Design review of a nanobody against a Desulfurococcaceae DUF47 family protein

The target was a DUF47 family protein from Desulfurococcaceae: MSLWTWVSRRRREDLLKFYVEHVDYVGKVVEESKRVVDELVVGNAELVATHWNSVFELEKRADDVKRRILAELASEAFHPIDREEIVRLVLTTDDVAAYAKAWSRRAVLYLPERVPEGIGRILKEMASKVVEAVRYMKKAAEHLPKDPRSVLEIANSIESLEEEVDDLRHDVFREILKFCERSKVSSCLLLKEIMDSIENAADRCEDVADVLRGIALLGI

The starting nanobody, numbered sequentially along its chain, was: QVQLQESGGGLVQAGGSLRLSCAASGSFSEIVKTDWDRQAPGKQRELVATINLFDVTEYADSVKGRFTISRDNAKNTVYLQMNSLKPEDTAVYYCNALIMDYRGGVFAYWGQGTQVTVSS

This is the structural model for those sequences.
Amino acid sequence: MSLWTWVSRRRREDLLKFYVEHVDYVGKVVEESKRVVDELVVGNAELVATHWNSVFELEKRADDVKRRILAELASEAFHPIDREEIVRLVLTTDDVAAYAKAWSRRAVLYLPERVPEGIGRILKEMASKVVEAVRYMKKAAEHLPKDPRSVLEIANSIESLEEEVDDLRHDVFREILKFCERSKVSSCLLLKEIMDSIENAADRCEDVADVLRGIALLGI
Amino acid sequence: QVQLQESGGGLVQAGGSLRLSCAASGSFSEIVKTDWDRQAPGKQRELVATINLFDVTEYADSVKGRFTISRDNAKNTVYLQMNSLKPEDTAVYYCNALIMDYRGGVFAYWGQGTQVTVSS
């Protein structure tokens, strides 16, 4: 193995370690954001605020890791095509945390109103599936260097979770529309935006899975 | 640094009215929601009324139709108008609020309480 090949391989391995750190923080953001939804449904306003504060701080940490990765990619050590793919991976992964933060902020603004039981149950299930999808994203990132074929299977699992979230969104949207007939406009819009933000987070998880699948195919 | 100050309590005859005020002071972005709670001697603290920044309100069943919560954003003040007062409304009334700071953090604050006494 030439010195040049060794240096290039080590730089790729270091970037993947930074990406694993980034997706780990994104997972923590999504997990805390799920707790915000759980507490909104229970009706515990103080715990909604507590978990929102944690979401806000964790998302800042995820953003810091993202910026470090993008700074590393600005160096001449990377081929432009590899740079483009890693930028896409990182920005799309970061969008998952951004949507989780968004649904958490809307939950704070919805207080003190209770979420109708049928709506709340589905929103919790949707958020739980996004948590699971991000756990698969981290697993896929960890497997990329040693087991790129397993990444293809993990990507299929993420896609299946996104499809489940989309199905649940269809059901809960109907219930939200019924709620909106009797609610204040603000309450209606906030629940719809929570639903949309969870679906958008799931959509970004599927987009990440597609990028990870493409990277894994190059390594096979 | 953020403080809530209640005022407007006192002694009133049954059937009378009082207006409580909860004024927020200090450095903050917005008041997300404000509650009025009360605690009568020997009883548990109970929620009386709540209002959020979109004027979504809720009331305890025991006060519906008699009490009205409202807010004045210009003064960062929430009011509890209490009409048709009964001796069982006698309690210490507390305001508490969730307030967002300029960073985006959301924290709970409590006032010291104001006594309301309704004589028969």

All structures and binding outcomes here were predicted, and none was checked by experiment.

Carrying V32P and L98V, the binder was predicted to bind far worse than the running best, then the starting design. V32 in CDR1 had rested on target V108 and L98 in CDR3 on target A45, but the mutant could not be placed reliably. Proline may have distorted the loop, or the shorter valine may have left a gap.

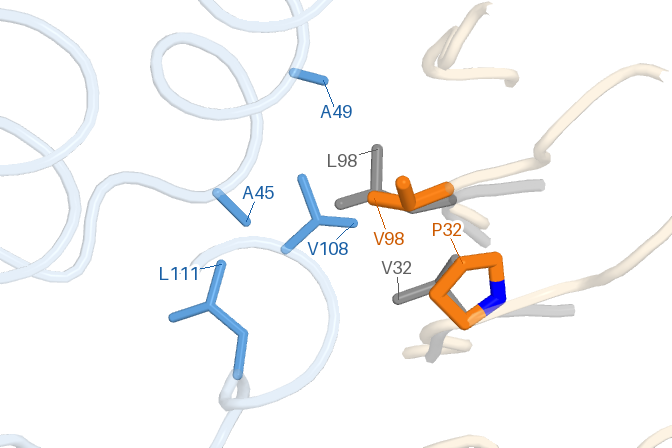
Binder mutations V32P and L98V near target A45, A49, V108 and L111, with old side chains gray, new ones orange and target residues blue. Dashes in these pictures mark polar contacts in a single prediction; some don't hold up in repeat predictions, and the text doesn't count them.

In simulations of the complex, the mutant with D55Q and G105H was predicted to bind about as favorably as the running best and was not kept. In CDR2, Q55 only grazed target K184, as D55 had. In CDR3, where glycine had brushed target W52 and N53, histidine lay against target N53 and F56 and hydrogen-bonded to E57. Binder F107 lost its contact with target N53, which may have offset the gain.

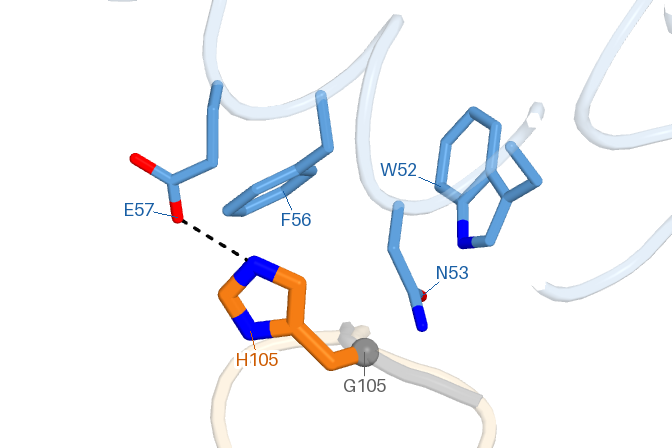
Binder mutation G105H beside target W52, N53, F56 and E57.

Together, F54R in CDR2 and R103I in CDR3 were predicted to disfavor binding. F54 had nestled against target L109, S186 and L190. Arginine there formed hydrogen bonds to target S186, S187 and the backbone of L109 and Y110, plus a salt bridge to E113. Meanwhile, R103I traded a salt bridge with target E57 for a faint touch on F56. The new polar contacts, which carry a cost in shedding water, apparently did not repay the combined losses.

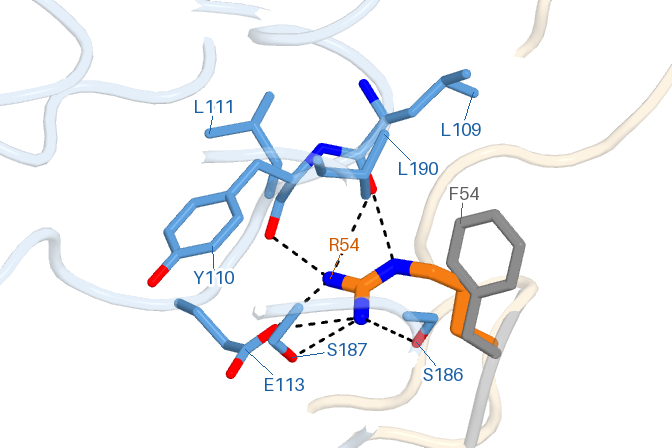
Binder mutation F54R among target L109, Y110, E113, S186, S187 and L190.

The computed affinity of the mutant with N52H and R103N declined sharply relative to the running best. N52 in CDR2 had hydrogen-bonded to the backbone of target L111 and leaned on P112. No trustworthy complex emerged, so the cause was uncertain: histidine may have fitted poorly against that backbone, and a neutral N103 could not keep the salt bridge to target E57.

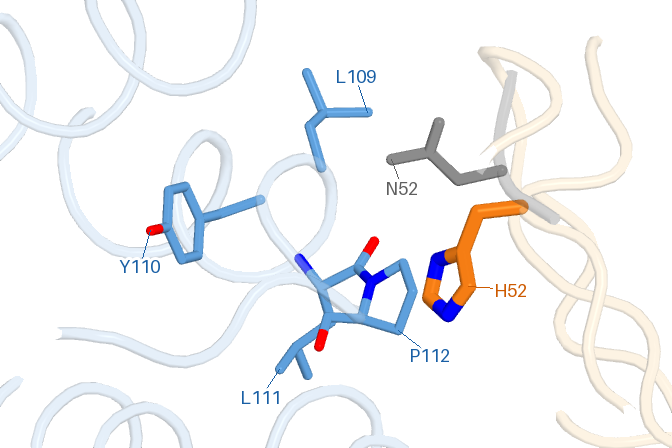
Binder mutation N52H beside target L109, Y110, L111 and P112.

What L53Y did to predicted binding was weaken it greatly. L53 in CDR2 had only skimmed target L109, and tyrosine found no stable partner. Binder F54 also came off target L109, and binder F107 off target N53, suggesting that the larger ring disturbed how the nanobody sat.

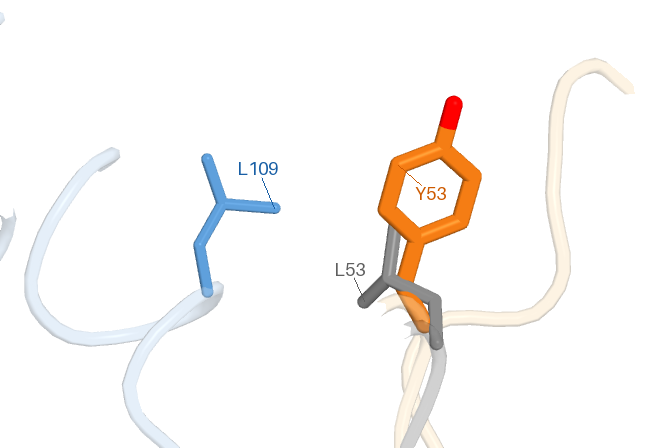
Binder mutation L53Y near target L109.

With M100F and V106A in CDR3, predicted binding went up, and this mutant became the running best. Methionine had lain against target R105 alone, whereas phenylalanine also reached W52, V108 and L109. A106 gave up valine's packing on target A49 and W52 but kept the backbone hydrogen bond to N53. Elsewhere, binder K33 gained target L111 and binder L98 left target A45. A broad ring covering a largely hydrophobic helix surface was a plausible source of the gain, although neither mutation was tested alone.

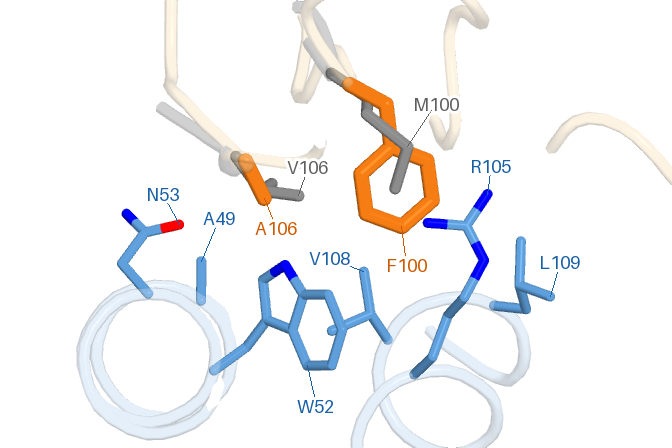
Binder mutations M100F and V106A with target A49, W52, N53, R105, V108 and L109.

Carrying F100R and R103L, the binder was expected to bind far worse than the running best. Its position on the target was unresolved. Binder R103 had by then only a glancing contact with target F56, so the likelier problem was F100R, which replaced the ring on target W52, V108 and L109 with a positive charge near R105.

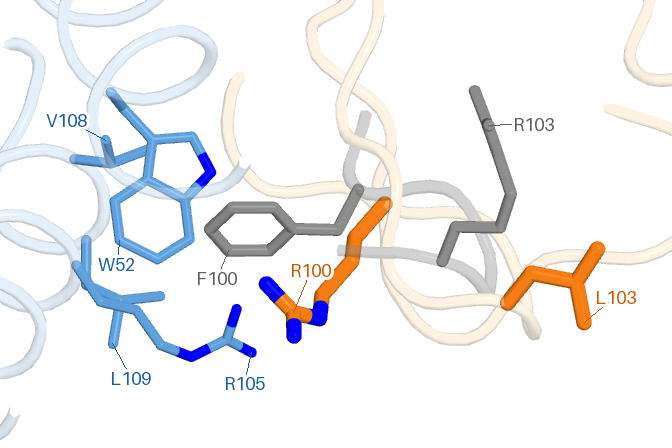
The F100R and R103L mutant laid onto the earlier design's pose, with target W52, R105, V108 and L109.

In simulations, the V56K mutant was predicted to bind much less favorably than the running best. V56 in CDR2 had sat against target K184, and the mutant gave no dependable binding geometry. Exchanging a compact nonpolar side chain for a long cationic one beside a lysine probably brought repulsion or crowding.

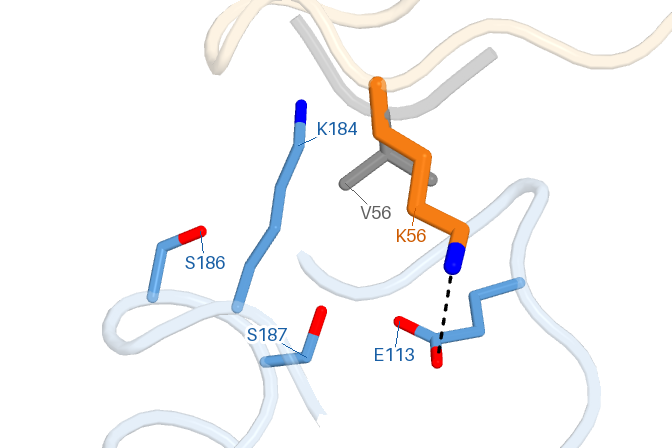
Binder mutation V56K near target E113, K184, S186 and S187.

D55Y and E58R in CDR2 had a roughly neutral influence on modelled binding and were not carried forward. Like aspartate and glutamine, Y55 hardly reached target K184. E58 had skirted target P112, E113 and R114, while arginine pressed against P112 and R114. That packing may have been cancelled by the closeness of the two positive charges. Binder F100 also lost contact with target W52.

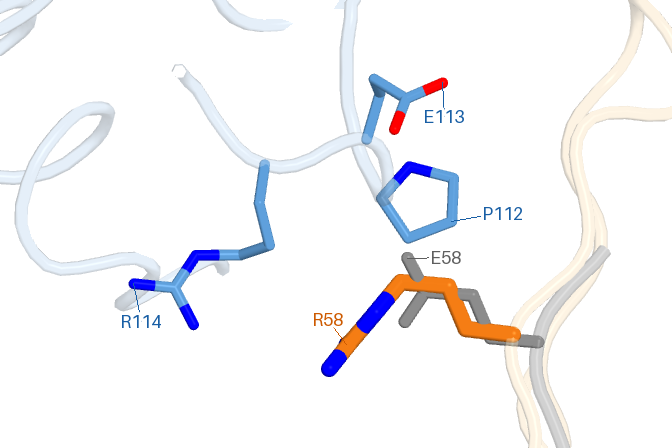
Binder mutation E58R beside target P112, E113 and R114.

In silico, the N52F mutant's predicted affinity fell far below that of the running best. Its placement was unreliable, but a phenylalanine side chain cannot reproduce asparagine's hydrogen bond to the backbone of target L111, and it needs more room beside P112. Together with the earlier mutant containing N52H, this suggested that rings fit poorly here.

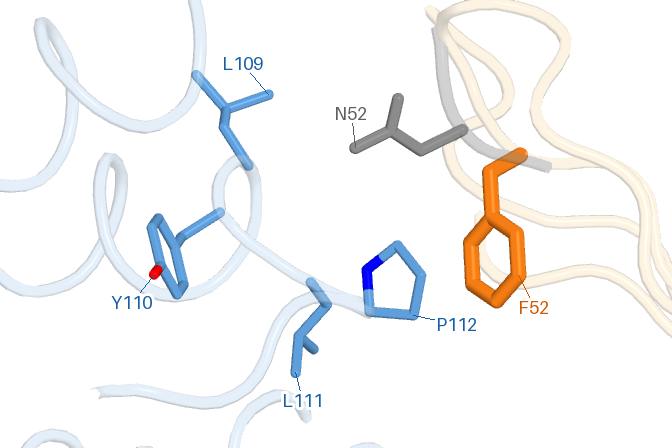
Binder mutation N52F beside target L109, Y110, L111 and P112.

What V32I and K33Y in CDR1 did to predicted binding was strengthen it, and both joined the running best. Their partners were unchanged: target V108 for I32, and target L111 and P112 for Y33. Binder N52 no longer leaned on target P112. A larger aliphatic side chain and an uncharged ring may have matched this nonpolar stretch better, but their contributions could not be separated.

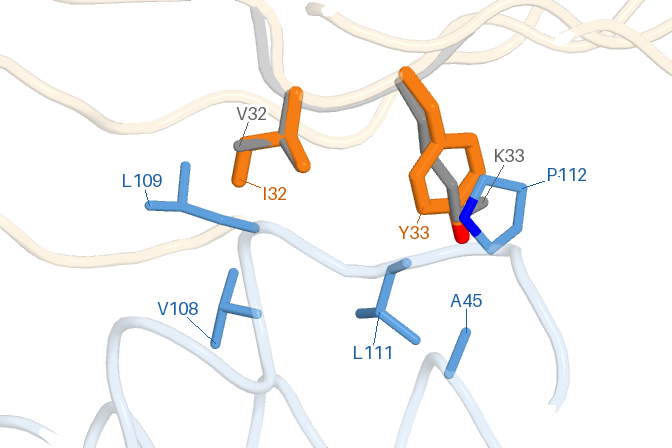
Binder mutations V32I and K33Y with target A45, V108, L109, L111 and P112.

With G105L, computed binding went up, making this mutant the running best. Glycine had made only light contact with target W52, N53 and F56, whereas leucine settled onto N53 and F56. Binder Y33 also gained target A45, although binder F100 lost target W52 and binder F107 lost target N53. Histidine had reached the same patch without a net gain, so a nonpolar side chain may suit it better, though that mutant had a different background and a second mutation.

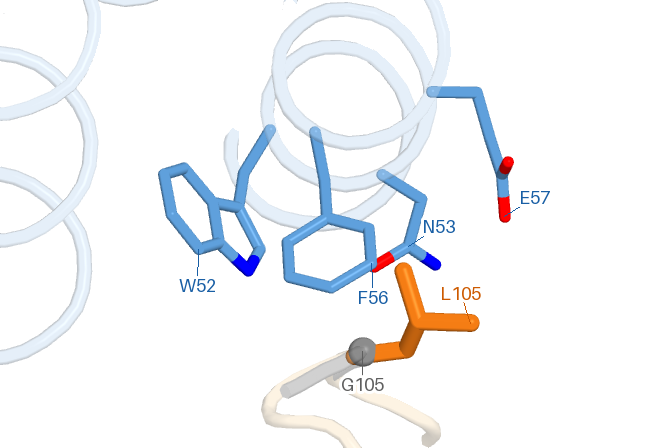
Binder mutation G105L beside target W52, N53, F56 and E57.

Carrying Y33W and R103Q, the binder was predicted to bind far worse than the running best. Tryptophan kept tyrosine's contacts with target L111 and P112 but lost A45, and Q103 brushed target F56 just as arginine had. These small contact changes did not explain so large a drop.

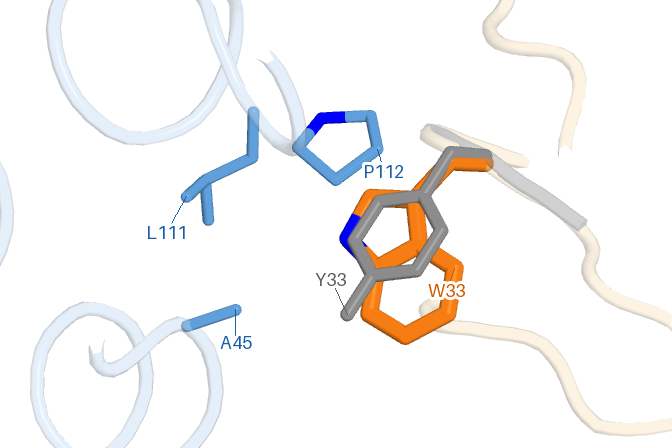
Binder mutation Y33W with target A45, L111 and P112.

The mutant with F54L and L98V was predicted to bind less favorably than the running best. L54 held on to target S186 but lost L109 and L190. V98 scarcely reached target A49, against which L98 had come to rest, although binder A106 picked up that contact. Both mutations shrank a hydrophobic side chain, probably leaving the interface less well filled.

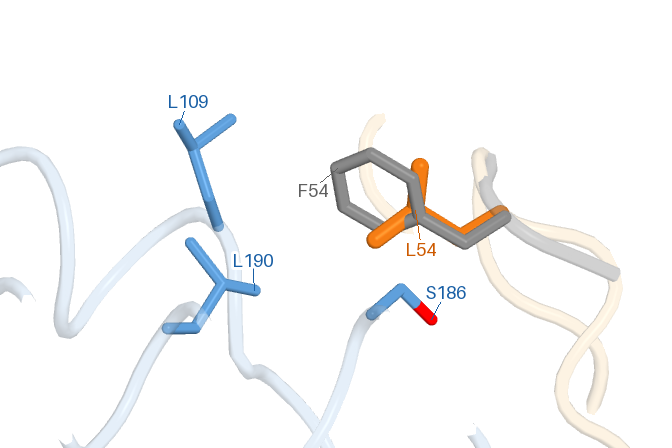
Binder mutation F54L with target L109, S186 and L190.

D55Y and L105D together were predicted to strongly disfavor binding. Binder D55 had been peripheral, near target K184, while binder L105 had covered target N53 and F56. The mutant had no credible docked arrangement. Since D55Y had been tolerated in another pairing, suspicion fell on L105D, which removed nonpolar packing and would put a negative charge near target E57.

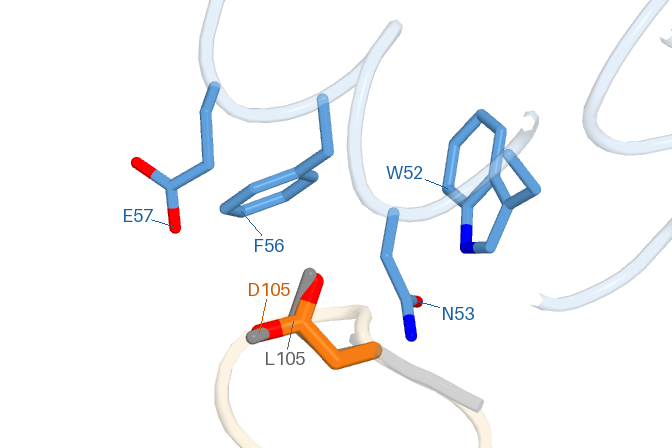
The mutant containing L105D laid onto the earlier design's pose, with target W52, N53, F56 and E57.

The best design overall carried V32I, K33Y, M100F, G105L and V106A. Its interface was modelled with confidence, and it was predicted to bind far better than the start.

Its sequence was: QVQLQESGGGLVQAGGSLRLSCAASGSFSEIIYTDWDRQAPGKQRELVATINLFDVTEYADSVKGRFTISRDNAKNTVYLQMNSLKPEDTAVYYCNALIFDYRGLAFAYWGQGTQVTVSS

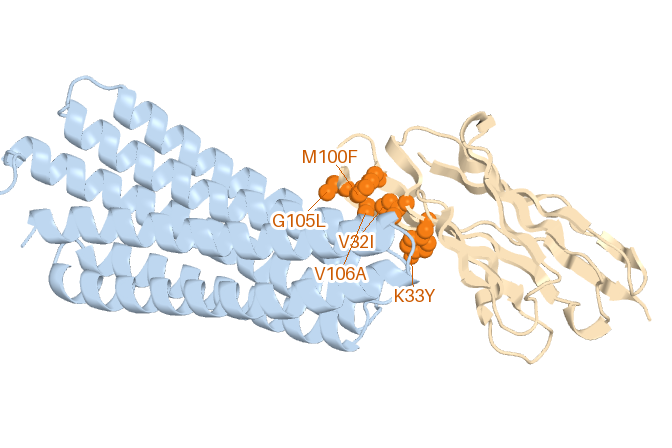
The whole final complex, with the target pale blue, the binder pale orange and the side chains that differ from the start as orange spheres.

Against this target, the predictions favored well-sized nonpolar and aromatic side chains across all three binder loops. In CDR1, that meant an aliphatic I32 on target V108 and an aromatic Y33 on target A45, L111 and P112. In CDR2, it meant the F54 ring on target L109, S186 and L190, with compact, uncharged T50 on target P112 and V56 on target E113 and K184. In CDR3, it meant L98 on target A49, the F100 ring on target R105, V108 and L109, and L105 on target N53 and F56. The binder's small G104 and A106 supplied backbone hydrogen bonds to target W52 and N53, respectively.

Single mutations argued against phenylalanine at binder position 52, tyrosine at 53 and lysine at 56. Paired mutations argued, less certainly, against proline at 32, tryptophan at 33, smaller side chains at 54 and 98, and charge at 54, 100 or 105. Every mutant that replaced R103 fared worse, though always alongside another mutation, so keeping it was the cautious reading. Binder positions 55 and 58 tolerated change without a predicted gain.